Ribonuclease VapC is a bacterial protein, the toxin of VapBC toxin–antitoxin systems. The site considered here was a mostly helical surface on which hydrophobic side chains lay among serines, glutamates and arginines.

The target sequence, which may represent a single domain, was: MCKRREEGPEKVILVDTDVLIWVLRGREDIVRRFEEALEEKEGFVFITPVQEAEIFAGARKGEESLINSFLSSLKNIPIDSESGSRAGEYLAKYGKSHGTTLADAFVAAVASVNGLKLWTLNRKHFPMLKREDFFS

The starting binder was a nanobody (VHH) with the sequence: QVQLVQSGGGLVQAGGSLRLSCAASVRIPSGLLLGWYRQAPGKQRELVADIFLRRLTNYADSGKGRFTISRDNAKNTVYLQMNRLKPEDTAVYYCHAGRYDDPEANAWGQGTQVTVSS

In silico complex, binder last:
Amino acid sequence: MCKRREEGPEKVILVDTDVLIWVLRGREDIVRRFEEALEEKEGFVFITPVQEAEIFAGARKGEESLINSFLSSLKNIPIDSESGSRAGEYLAKYGKSHGTTLADAFVAAVASVNGLKLWTLNRKHFPMLKREDFFS
Amino acid sequence: QVQLVQSGGGLVQAGGSLRLSCAASVRIPSGLLLGWYRQAPGKQRELVADIFLRRLTNYADSGKGRFTISRDNAKNTVYLQMNRLKPEDTAVYYCHAGRYDDPEANAWGQGTQVTVSS
């Protein structure tokens, strides 16, 4: 039995580093989609400390203030013990076979534990997630 | 190169309102962080508010709840609406633009005086 009456469920998404970098660079298609996600009435846009760390690690001198202004305007989900255990399981299972890094494993774990859809431009690094777990 | 031209300052009584405008000479690209800073005599320049994209805003505590930053992409202009002004808001206000991964994109407006009398 299929019920297609309810359209527009809440959009609660977790945004991967690659997307955030393109938003910072102003890539038009990504910025438009990012702004649509922010404007969704019952939607939420999250990051974790992982994306924060990756972006600051690549920052050039004088960029810290701009990066902080952008990231501080987004909600940040802390990484807890449950996410750590889940990330460990993902890394053990997929780390070498699919190029999944510890950072990717944590991002996937936070998304899974919190029921978030992941927005990434590199889905191959997230073999632990199903198609419906990605934000399109 | 982005050039920023400010307008809208002046003298106002405490409790009053002003709107500062900052017009860019060219179309403002999506990745530009736009902001307002202020500097009172003998003090360091401090952030008042900034905006990234259409809606990602930050406000300094000194103006939170009283000041609103906004942008109008059709006019290539950023605004600072300042309500319930206090004498402590007296300063020269500067608009600023900066861009990620482009250190030469920094630009400052010429500054505008805001004076709030008791």

Residues are numbered sequentially along each chain, without an antibody numbering scheme. All structures were modeled, and the effects on binding are computed estimates that have not been tested by experiment.

In the starting complex, the binder's CDR2 loop laid Phe52, Leu53 and Leu56 on a hydrophobic stretch of the target, paired Arg54 and Arg55 with glutamates, and hydrogen-bonded to serines through Asp50 and Asn58. CDR1 made contact through Ser30 and Leu33, while Arg99, Tyr100 and Asp101 of CDR3 met the region around target Arg25 and Glu63. Each variant was made from the best design so far, called the parent, and compared with it.

For the p.Phe52Val variant, predicted affinity fell relative to the parent. The CDR2 phenylalanine had rested against target Val23, Leu24 and Phe70, whereas valine reached only Phe70. Binder Leu33 also lost contact with target Ser69. Binder Leu53 picked up target Val23, and binder Arg27 formed a salt bridge with target Glu28, but these gains apparently could not replace the broad surface of the ring.

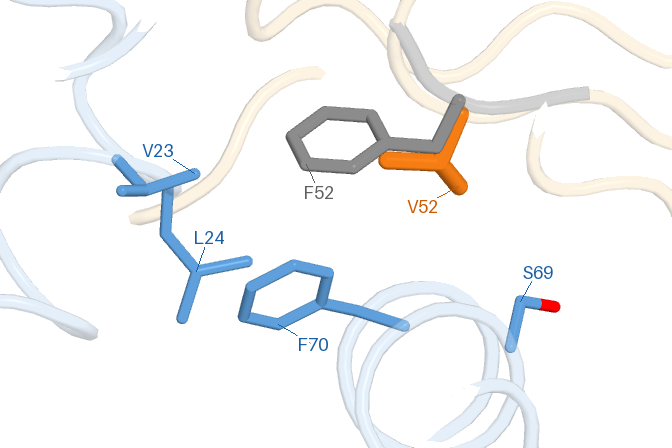
The p.Phe52Val mutation, with the old side chain in gray, the new one in orange, and target Val23, Leu24, Ser69 and Phe70 in blue. Dashes in these pictures mark polar contacts in a single prediction; the text goes by what most predictions agree on, which may be fewer bonds.

For the p.Tyr100Phe variant, the computed strength of binding persisted. Phenylalanine kept the CDR3 tyrosine's contacts with target Ile21, Leu24, Arg25, Glu63 and Ile67 and added Leu66. The hydroxyl therefore seemed to contribute little in this largely hydrophobic patch. With no clear gain, the parent was retained.

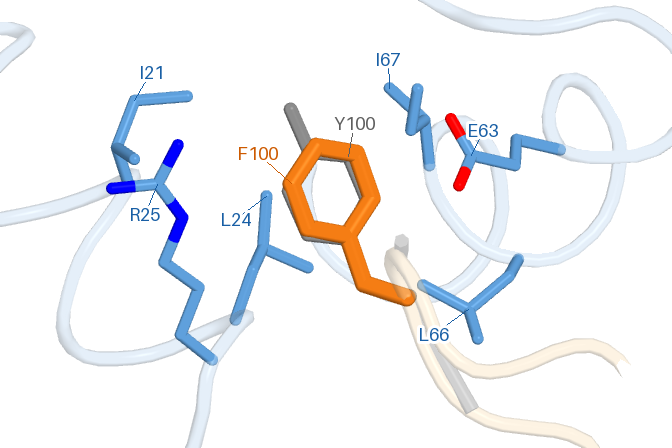
The p.Tyr100Phe mutation among target Ile21, Leu24, Arg25, Glu63, Leu66 and Ile67.

Benchmarked against the parent, the p.Arg54Tyr variant ranked far lower for predicted binding. In CDR2, arginine had lain against target Glu35, made a backbone hydrogen bond to it, and formed salt bridges with Glu35 and Glu39. The variant could not be placed reliably on the target, so its contacts offered no explanation. A bulky, rigid ring may have fitted poorly at this acidic spot.

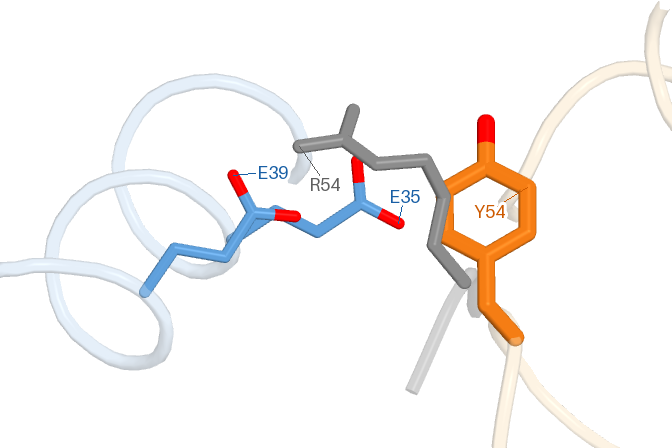
The p.Arg54Tyr mutation beside target Glu35 and Glu39.

The p.Leu56Gly variant's engagement with the target was predicted to fade sharply. The CDR2 leucine had spanned target Leu38, Phe70, Ser73 and Leu74, and modeling gave no trustworthy bound arrangement without it. Glycine presumably left that hydrophobic surface uncovered, and it may also have made the loop more flexible.

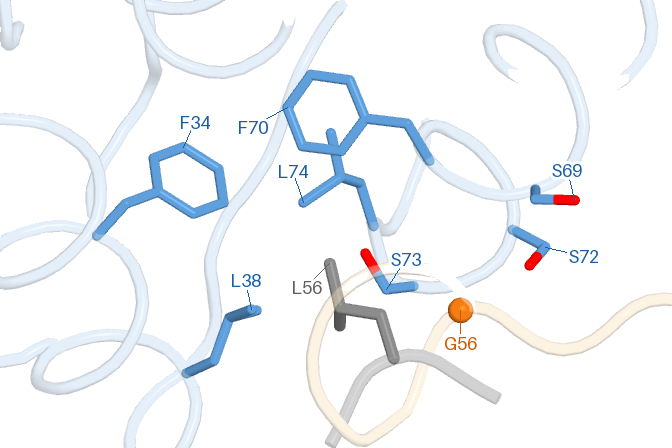
The p.Leu56Gly mutation with target residues including Leu38, Phe70, Ser73 and Leu74.

For the p.Tyr100Arg variant, modeled affinity dropped far below that of the parent. The position of the binder became uncertain, and no new contacts could be assigned. Tyrosine had been surrounded by target Ile21, Leu24 and Ile67, with Arg25 alongside, so a positive charge was probably costly to bury there despite the nearby Glu63.

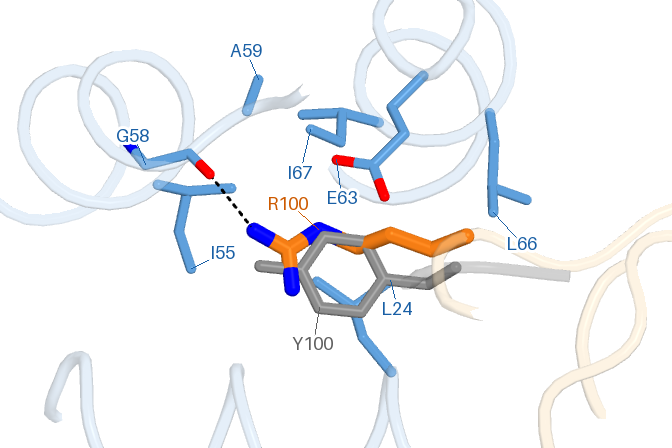
The p.Tyr100Arg mutation with target residues including Leu24, Glu63, Leu66 and Ile67.

For the p.Gly98Ala variant, the predicted strength of binding grew, and it became the parent. Both glycine and alanine at this CDR3 position only grazed target Leu66, so direct contacts did not explain the gain. Alanine allows fewer backbone conformations than glycine and may have steadied the loop in its bound shape.

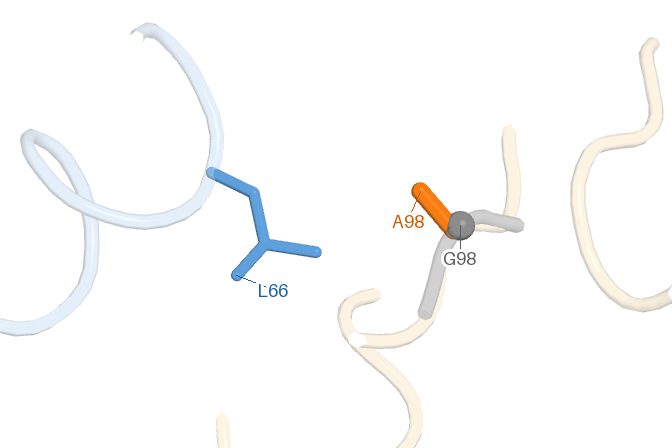
The p.Gly98Ala mutation near target Leu66.

Set against the new parent, the p.Tyr100Phe variant ranked about equally for computed binding. With Ala98 in the binder, tyrosine already touched target Leu66. Phenylalanine gave up that contact but kept Ile21, Leu24, Arg25, Glu63 and Ile67. The hydroxyl again appeared dispensable, although its removal brought no advantage and tyrosine stayed.

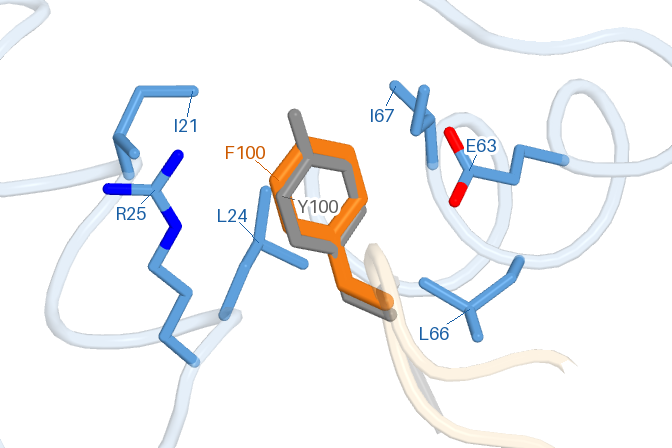
The p.Tyr100Phe mutation shown with target Ile21, Leu24, Arg25, Glu63, Leu66 and Ile67.

The p.Tyr100Ile variant's engagement with the target was expected to remain steady. The smaller side chain no longer reached target Ile21 or Leu66 but still met Leu24, Arg25, Glu63 and Ile67, and binder Ser30 gained a contact with target Gly26. This suggested that the position needed hydrophobic bulk more than aromaticity. The parent was unchanged.

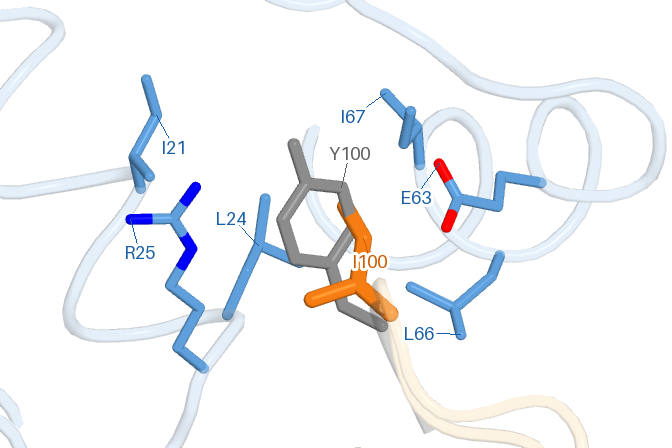
The p.Tyr100Ile mutation among target Ile21, Leu24, Arg25, Glu63, Leu66 and Ile67.

For the variant combining p.Ser30Gly and p.Leu33Arg, predicted affinity declined. In CDR1, Gly30 lost the serine's contact with target Val31 and only brushed Arg25 and Gly26. Leu33 had lain against target Leu66 and Ser69; arginine kept the Leu66 contact and hydrogen-bonded to Ser65 and Ser69. Elsewhere, binder Arg99 lost its hydrogen bond to the backbone of target Arg25. The new polar contacts may not have repaid the cost of stripping water from arginine, but neither mutation could be blamed individually.

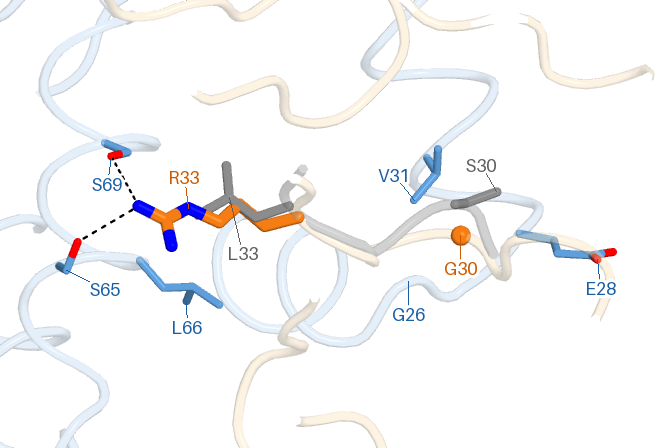
The p.Ser30Gly and p.Leu33Arg mutations with target Gly26, Glu28, Val31, Ser65, Leu66 and Ser69.

For the variant combining p.Leu53Phe and p.Arg99Val, the modeled strength of binding shrank greatly. In CDR2, Phe53 kept target Val31 and Glu35 but exchanged Phe34 for Val23. In CDR3, Val99 lacked the arginine's hydrogen bond to the target Arg25 backbone and scarcely reached Glu63 and Leu66. Other contacts shifted too: binder Phe52 traded target Val23 for Leu66, while binder Leu33 and Arg54 lost their packing against target Ser69 and Glu35, respectively. The interface seemed broadly disturbed, although the share of each mutation was unknown.

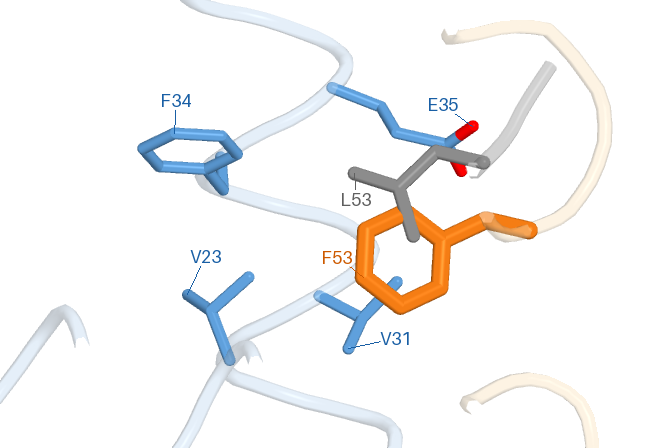
The p.Leu53Phe mutation beside target Val23, Val31, Phe34 and Glu35.

Compared with the parent, the variant combining p.Ser30Asp and p.Asp101Glu ranked higher for predicted binding, and both mutations were carried forward. Asp30 touched target Val31 as serine had. In CDR3, Asp101 had formed a salt bridge with target Arg60 but sat close to the like charge of Glu63. Glutamate paired with target Arg25 instead, lay against Arg60, and kept the backbone hydrogen bond to Glu63 without that close approach of charges. Its extra methylene plausibly relieved repulsion, but neither mutation was examined alone.

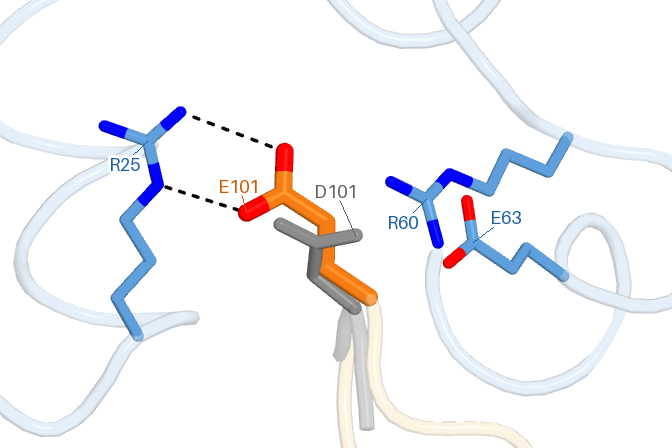
The p.Asp101Glu mutation among target Arg25, Arg60 and Glu63.

The p.Arg54Lys variant's engagement with the target was predicted to hold steady. Lysine preserved the backbone hydrogen bond and the packing against target Glu35 but did not reproduce the arginine's salt bridge to it. That ion pair apparently added little, as is common when water competes for the charges. Arginine was retained.

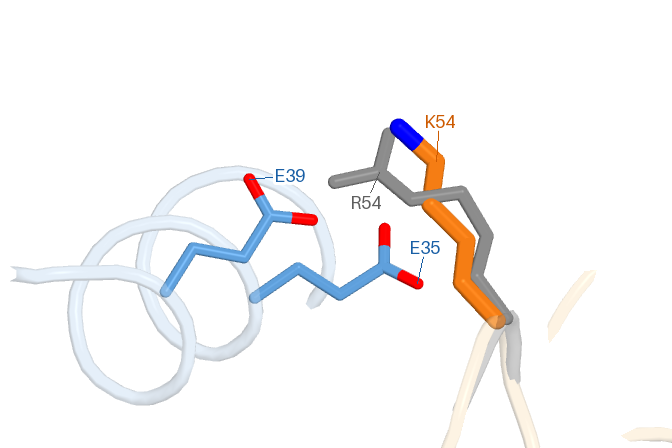
The p.Arg54Lys mutation beside target Glu35 and Glu39.

For the p.Gly31Asn variant, computed affinity rose, and it became the parent. The CDR1 glycine had made only glancing contact with target Leu24 and Gly26. Asparagine hydrogen-bonded to the backbone of target Leu24 and Arg25 and settled against Arg25 and Gly26, while binder Glu101 gained packing against Arg25. A target helix ended here, and helix ends often leave backbone groups free for a side-chain amide to engage. These gains seemed to outweigh the contacts lost between binder Asp30 and target Val31 and between binder Phe52 and target Val23.

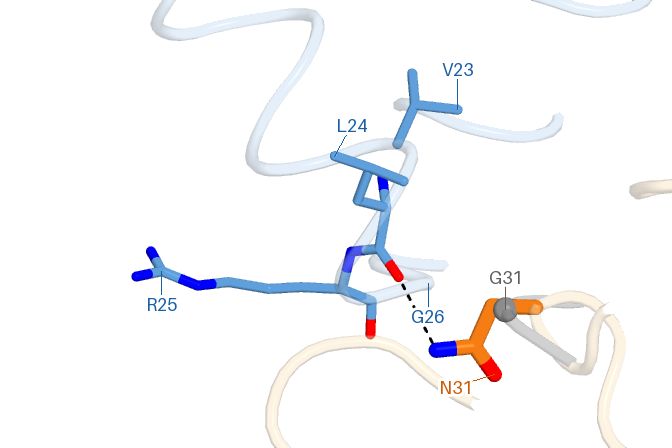
The p.Gly31Asn mutation beside target Val23, Leu24, Arg25 and Gly26.

For the p.Arg54Thr variant, the expected strength of binding was maintained, and the parent stood. Threonine gave up salt bridges with target Glu35 and Glu39, but it kept the packing and backbone hydrogen bond to Glu35 and added a hydrogen bond of its own to that residue. Binder Arg55 also gained contact with target Leu38. Taken with the lysine and tyrosine variants, this suggested that fit against Glu35 mattered more than positive charge.

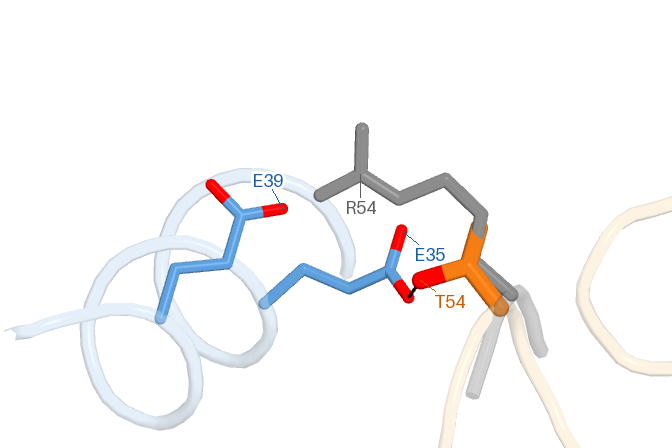
The p.Arg54Thr mutation near target Glu35 and Glu39.

Benchmarked against the parent, the variant combining p.Leu56Ile and p.Glu101Phe ranked lower for modeled binding. Ile56 still met target Leu38, Phe70 and Ser73 but missed Leu74. Phe101 kept the contact with target Arg60 and the backbone hydrogen bond to Glu63, but lost both the salt bridge and the packing with Arg25. Binder Tyr100 also lost target Leu66. The altered branching, the missing charge or both could have been responsible.

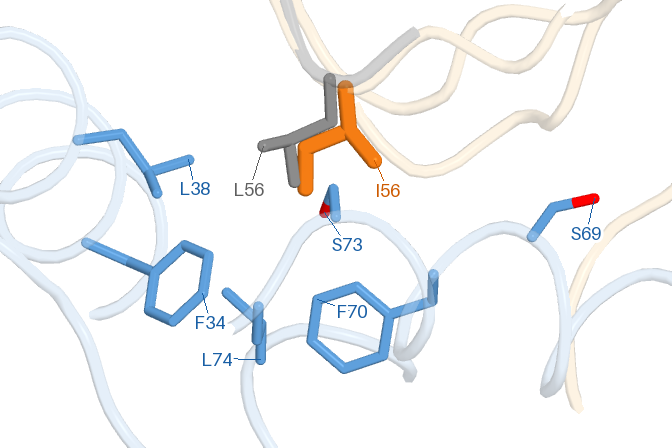
The p.Leu56Ile mutation with target Phe34, Leu38, Ser69, Phe70, Ser73 and Leu74.

The p.Arg99Lys variant's engagement with the target was predicted to stay level. In this parent the CDR3 arginine only skimmed target Leu66, and lysine did the same. Exchanging one long, basic side chain for another at the margin of the interface apparently changed little, and the mutation was not adopted.

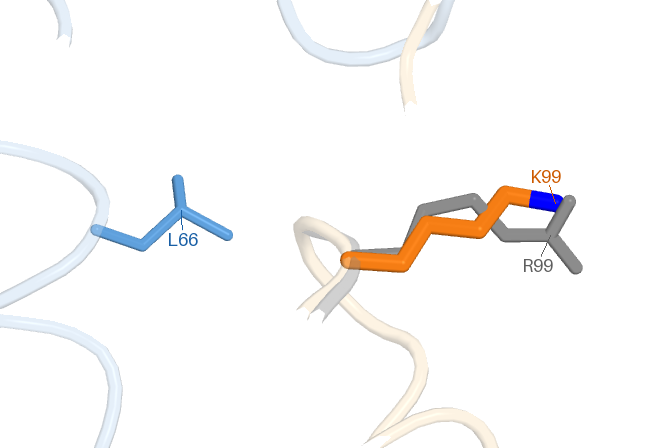
The p.Arg99Lys mutation near target Leu66.

The best design overall carried p.Ser30Asp, p.Gly31Asn, p.Gly98Ala and p.Asp101Glu. It ranked far above the starting nanobody for predicted binding, and its interface was modeled with confidence.

Its sequence was: QVQLVQSGGGLVQAGGSLRLSCAASVRIPDNLLLGWYRQAPGKQRELVADIFLRRLTNYADSGKGRFTISRDNAKNTVYLQMNRLKPEDTAVYYCHAARYEDPEANAWGQGTQVTVSS

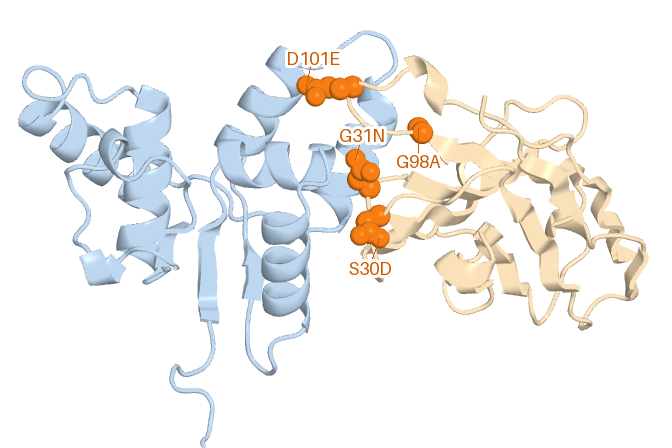
The whole final complex, with the target in pale blue, the binder in pale orange, and the side chains that differ from the start as orange spheres.

Against this target, the predictions favored a binder that covered the hydrophobic helical surface with Phe52, Leu53 and Leu56, and that placed tyrosine, phenylalanine or isoleucine at position 100 against target Leu24 and Ile67. The best design also kept Leu33 against target Leu66, the hydrogen bonds from Asp50 and Asn58 to target serines, and the salt bridge from Arg55 to target Glu39, although those three polar residues were never varied. Around this core, the models preferred asparagine at binder position 31 to engage the target backbone, and alanine over glycine at 98. They also preferred glutamate at 101, beside target Arg25 and Arg60, when it was introduced together with aspartate at 30. Position 54 accepted arginine, lysine or threonine, each of which preserved the backbone hydrogen bond to target Glu35.

The predictions argued against shrinking the binder's side chains at 52 or 56, placing tyrosine at 54, or putting arginine into the hydrophobic patch at 100. Three further changes were disfavored but were assessed only as pairs: Gly30 with Arg33, Phe53 with Val99, and Ile56 with Phe101. The predicted gains came from leaving the large hydrophobic side chains in place and modestly enlarging the small residues near them in CDR1 and CDR3.